# Reading an antibody interface with SpyM50840

The target was the UPF0223 protein SpyM50840 from Streptococcus pyogenes serotype M5: MSGNYYYPLDLSWSTEEISSVLHFLNKVELAYEKKVDAKQLLDSYKTYKTIVKSKAQEKQIDRDFQKVSGYSTYQVVKKAKAIEKGFFSLGN

The starting binder was an antibody Fv: VH: QVQLVQSGAEVKKPGASVKVSCKAFGYSDDDYSIHWVRQAPGQGLEWVGWIVFDVRYQNYAQKFQGRVTMTRDTSISTAYMELSRLRSDDTAVYYCARPNNLLPSDYIWGQGTMVTVSS VL: DIQMTQSPSSVSASVGDRVTIACRASESVSNYLNWYQQRPGKAPQLLIYAASNLASGVPSRFSGSGSGTDFTLTINSLQPEDFATYYCQQKSRMSVTFGGGTKLEIK

The site comprised a target loop bearing Tyr7, Leu9 and Leu11 through Ser14, and the adjoining helical surface from Thr15 to Lys27. Binder residues are labelled heavy or light and numbered sequentially along each chain, not by an antibody convention. All structures and changes in binding were computed, and none was checked by experiment.

## 1. Heavy W50D and light K91T

Heavy Trp50 lay against target Thr15, Ile18 and Ser19. Light Lys91 made a backbone hydrogen bond with target Thr15 and a salt bridge with Glu16.

Predicted affinity fell, and the starting design remained the incumbent. The mutant could not be placed reliably. Losing either the broad aromatic surface or the charge pair may have mattered.

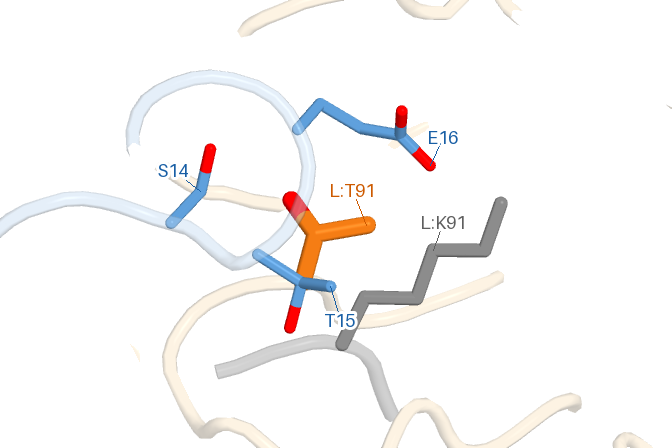
Light K91T beside target Ser14, Thr15 and Glu16, with the old side chain gray, the new one orange and the target blue. These views use one predicted model apiece and draw its polar contacts as dashes; the text counts only contacts that most of the models share.

## 2. Heavy F53I and R56G, light M94G

Heavy Phe53 touched target His23 and Asn26. Heavy Arg56 hydrogen-bonded to target Tyr5 and Tyr7 and paired with Glu29 and Glu33, while light Met94 met target Leu9 and Ile18.

Computed binding went down. No dependable pose emerged, so the cost of trimming these side chains could not be apportioned.

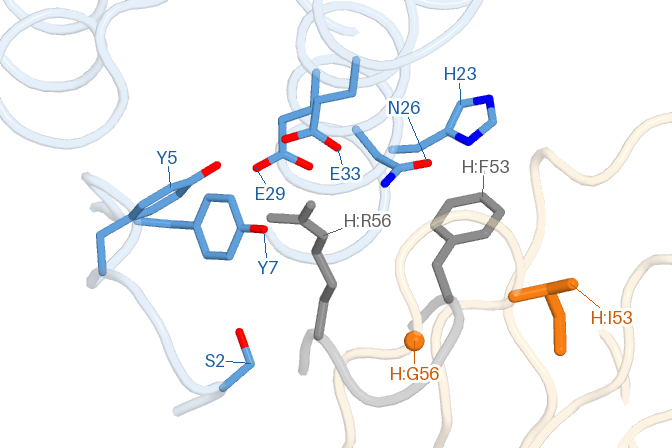
Heavy R56G and F53I, laid onto the earlier pose, near target Tyr5, Tyr7, His23, Asn26, Glu29 and Glu33.

## 3. Heavy Y57F, light S92P and S95T

Heavy Tyr57 rested on target Leu22, whereas light Ser92 and Ser95 only grazed target Thr15.

Together the substitutions were expected to reduce affinity. The binding geometry was uncertain, though proline may have constrained the CDR-L3 backbone unfavorably.

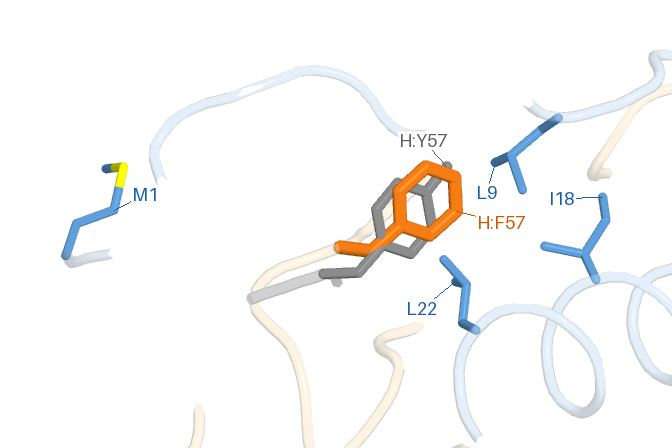
Heavy Y57F with target Leu9, Ile18 and Leu22.

## 4. Light R93G and M94L

Light Arg93 brushed target Leu11, Trp13 and Thr15, and light Met94 contacted target Leu9 and Ile18.

Predicted affinity rose sharply, and this mutant became the incumbent. Light Gly93 formed a backbone hydrogen bond with target Trp13, while light Leu94 settled against target Leu11 and Ile18. Glycine probably let the main chains approach, and leucine suited the nonpolar patch, but neither substitution was tested alone.

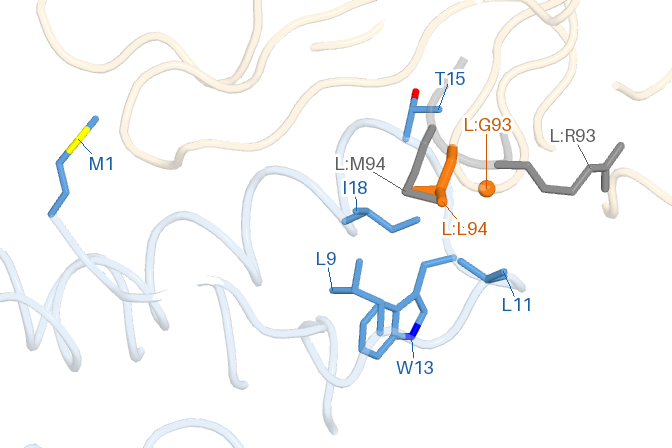
Light M94L and R93G among target Leu9, Leu11, Trp13, Thr15 and Ile18.

## 5. Heavy V55M and light L94F

Heavy Val55 sat among target Tyr7, Leu22 and Asn26, and light Leu94 against target Leu11 and Ile18.

Computed binding dropped steeply. Heavy Met55 held no lasting contact, whereas light Phe94 kept its partners and added target Leu9. This suggested that losing the compact valine was costly, although crowding by phenylalanine remained possible.

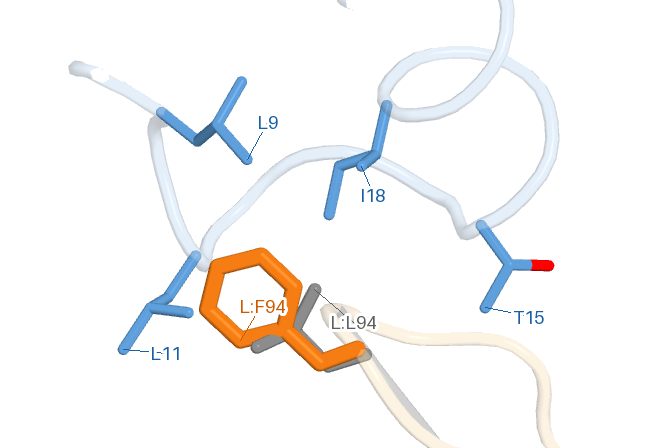
Light L94F beside target Leu9, Leu11, Thr15 and Ile18.

## 6. Heavy P104A and light Y32K

Heavy Pro104 touched target Glu16. Light Tyr32 lay on target Trp13 and Ser14 and hydrogen-bonded to Glu17.

Predicted affinity was essentially unchanged, so the incumbent stayed. Both replacements preserved the packing, and light Lys32 formed a salt bridge with target Glu17. Amid smaller shifts elsewhere, one polar interaction apparently stood in for another.

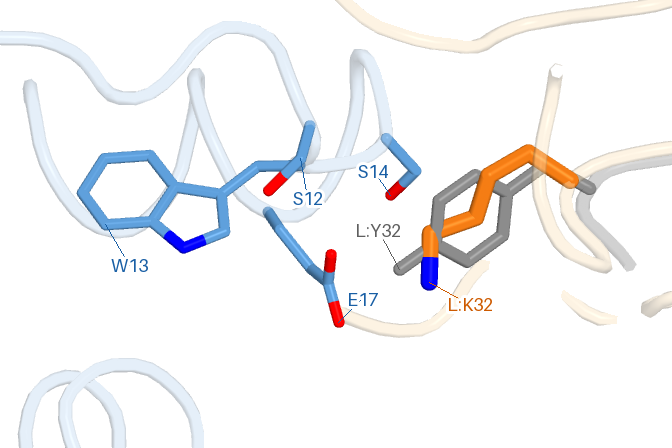
Light Y32K with target Ser12, Trp13, Ser14 and Glu17.

## 7. Heavy S33N and light G93Y

Heavy Ser33 scarcely reached target Ser19, while light Gly93 bonded to the backbone of target Trp13.

This pair was expected to reduce affinity greatly. No trustworthy pose was found. A tyrosine ring plausibly obstructed the close approach that glycine allowed, though the asparagine may have contributed.

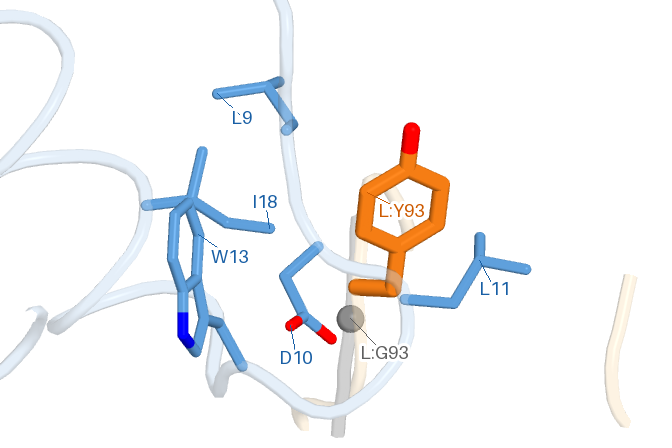
Light G93Y near target Leu9, Asp10, Leu11, Trp13 and Ile18.

## 8. Light K91Y

Light Lys91 still bonded to the backbone of target Thr15 and paired with Glu16.

Computed binding went up, and the substitution was kept. Light Tyr91 gave up the salt bridge, retained the backbone bond and leaned on target Ser14. Target Glu16 gained a hydrogen bond from heavy His35 and contact with heavy Pro99. A positive charge was thus dispensable here, and the ring likely supplied packing that the small threonine of mutant 1 could not.

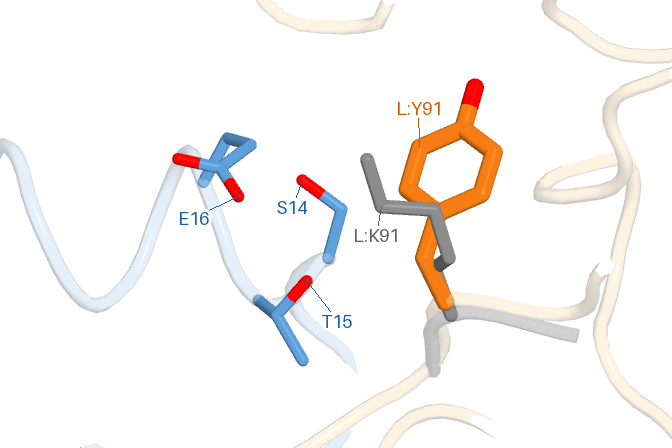
Light K91Y beside target Ser14, Thr15 and Glu16.

## 9. Heavy S33T and light S92R

Both serines made only glancing contacts, heavy Ser33 with target Glu16 and Ser19, and light Ser92 with target Trp13 through Thr15.

Predicted affinity rose, giving a new incumbent. Heavy Thr33 hydrogen-bonded to target Ser19, while light Arg92 merely skimmed the target loop. Heavy Ser105 took over from heavy His35 and Pro99 at target Glu16, and heavy Asp54 met target Asn26. Threonine's branching may have oriented its hydroxyl well, but its contribution was not isolated.

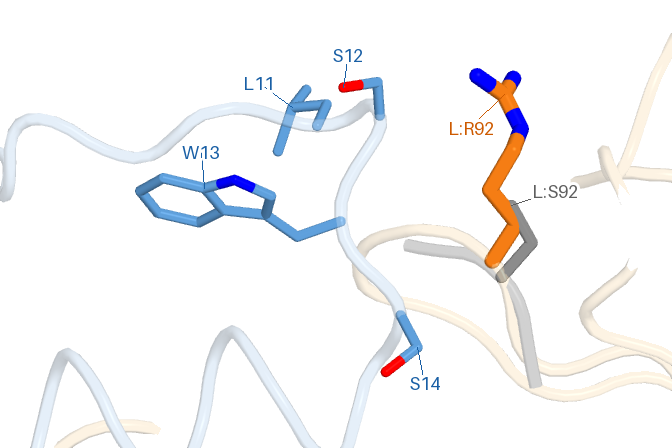
Light S92R along target Leu11 through Ser14.

## 10. Heavy D54S, light Y32F and G93I

Heavy Asp54 hydrogen-bonded to target His23 and Asn26, light Tyr32 to target Glu17, and light Gly93 to the backbone of target Trp13 and Thr15.

A large fall in computed binding followed, with no reliable model of the complex. Bulk at light position 93 was again a suspect, alongside the missing carboxylate and tyrosine hydroxyl.

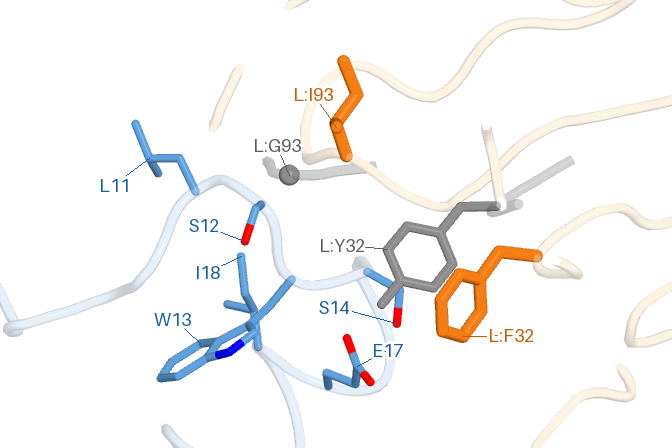
Light Y32F and G93I with target Leu11 through Ser14, Glu17 and Ile18.

## 11. Heavy P104N and light G93I

Heavy Pro104 rested against target Glu16, and light Gly93 held the backbone of target Trp13 and Thr15.

Predicted affinity fell heavily, and the pose was unresolved. Every mutant that replaced light Gly93 had now fared very poorly, suggesting little room for a large side chain, although each carried other substitutions.

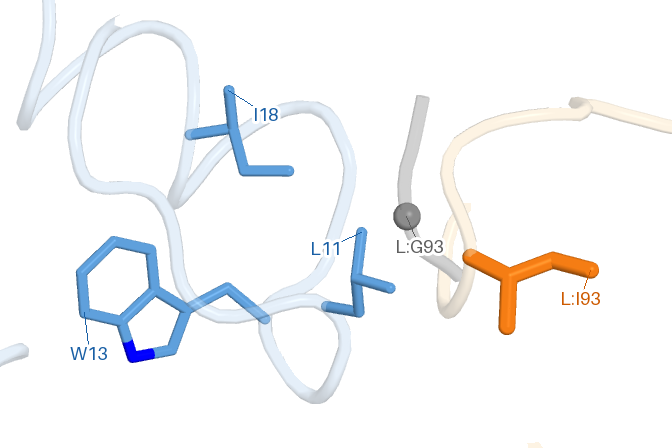
Light G93I near target Leu11, Trp13 and Ile18.

## 12. Heavy V55W and light R92W

Heavy Val55 contacted target Tyr7, Leu22 and Asn26, while light Arg92 lay loosely along target Leu11 through Ser14.

Computed binding declined. Light Trp92 hydrogen-bonded to the backbone of target Ser12, and heavy Arg56 regained target Glu29. However, heavy Trp55 found no stable partner, heavy Asp54 lost its hydrogen bonds and heavy Asp30 its salt bridge. Like methionine, tryptophan seemed too large for the valine's place.

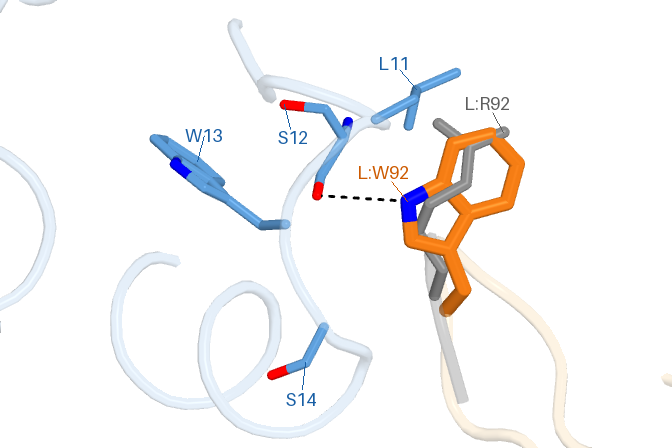
Light R92W beside target Leu11 through Ser14.

## 13. Heavy D30T, R56G and Y57F

Heavy Asp30 formed a salt bridge with target Lys27, and heavy Tyr57 touched target Tyr7, Leu9 and Leu22. Heavy Arg56 had no persistent contact in the incumbent.

The combination was expected to enhance affinity and was carried forward. Heavy Phe57 kept target Leu9 and Leu22, while heavy Thr30 and Gly56 engaged nothing consistently. Hydrogen bonds to target Ser19 and Asn26 also disappeared, so the contacts did not explain the gain. R56G and Y57F had both appeared in rejected mutants, a reminder that a combination's result is no verdict on each member.

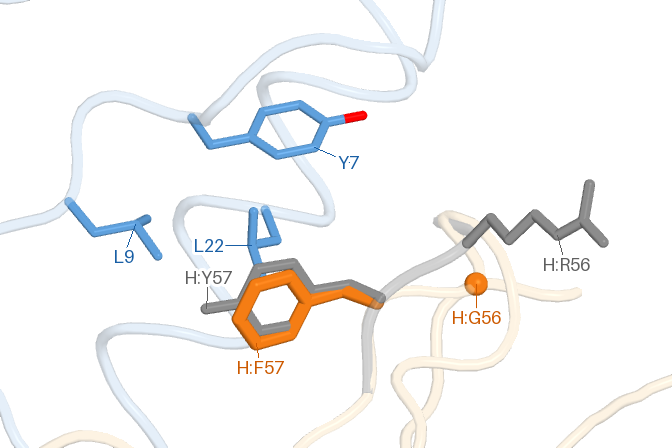
Heavy Y57F and R56G with target Tyr7, Leu9 and Leu22.

## 14. Heavy D29H and D54H

Heavy Asp29 grazed target Gln40. Heavy Asp54 lay against target His23 and Asn26, hydrogen-bonding to the former.

Predicted affinity went down. Neither new histidine kept a contact, and heavy Val52 and Val55 drew away from target Leu22. The short carboxylate may have anchored CDR-H2 by accepting a hydrogen bond from target His23.

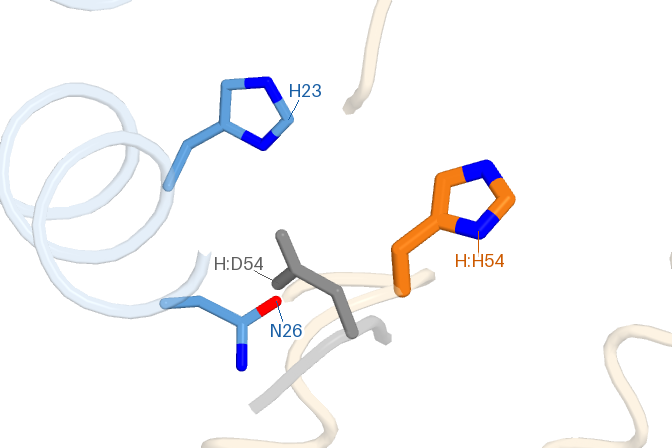
Heavy D54H beside target His23 and Asn26.

## 15. Heavy P99G and light Y32H

Heavy Pro99 had no regular target partner, while light Tyr32 covered target Trp13 and Ser14 and bonded to Glu17.

The mutant lowered computed binding. Heavy Gly99 brushed target Glu16. Light His32 kept target Ser14 and bonded to the Ser12 backbone, but lost Trp13 and Glu17, both of which lysine had preserved. That loss may explain the decline, as might a more flexible CDR-H3, since heavy-chain packing also shifted.

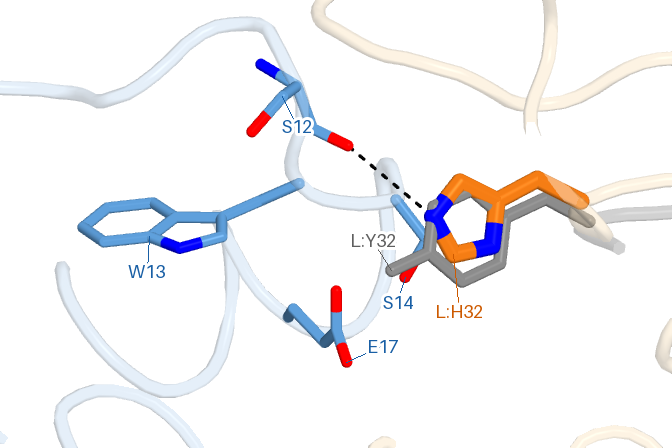
Light Y32H with target Ser12, Trp13, Ser14 and Glu17.

## The resulting design

Mutant 13 was the best overall, with predicted affinity far above that of the start. It carried heavy D30T, S33T, R56G and Y57F, and light K91Y, S92R, R93G and M94L.

Its sequence was: VH: QVQLVQSGAEVKKPGASVKVSCKAFGYSDTDYTIHWVRQAPGQGLEWVGWIVFDVGFQNYAQKFQGRVTMTRDTSISTAYMELSRLRSDDTAVYYCARPNNLLPSDYIWGQGTMVTVSS VL: DIQMTQSPSSVSASVGDRVTIACRASESVSNYLNWYQQRPGKAPQLLIYAASNLASGVPSRFSGSGSGTDFTLTINSLQPEDFATYYCQQYRGLSVTFGGGTKLEIK

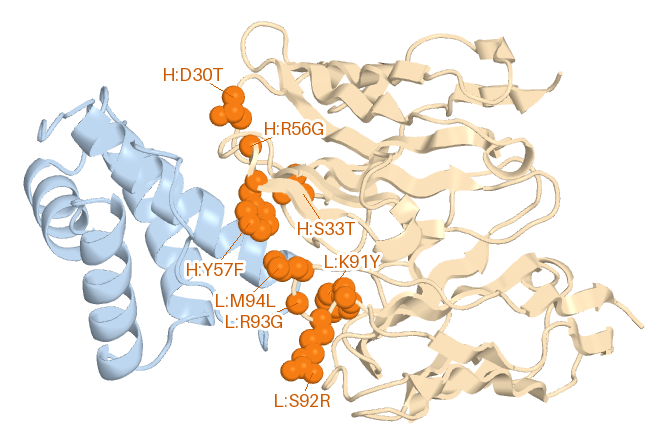
The whole final complex, with the target pale blue, the binder pale orange and side chains that differ from the start as orange spheres.

## What this target wanted

Along target Trp13 to Thr15, the predictions favored backbone pairing with CDR-L3, using glycine at light 93 and tyrosine at light 91, with leucine at light 94 against target Leu11 and Ile18. Light 32 appeared to need a long side chain with a polar tip that reached target Glu17, as tyrosine and lysine did.

On the helix, the favored design placed aromatic heavy Trp50 over target Thr15, Ile18 and Ser19, and nonpolar heavy Val52, Val55 and Phe57 around target Leu22. Heavy Asp54 hydrogen-bonded to target His23, and heavy Pro104 and Ser105 met target Glu16.

The predictions disfavored bulk at light 93 or heavy 55, histidine at light 32, and replacement of heavy Trp50 or Asp54, although each of these cautions came from mutants with several substitutions.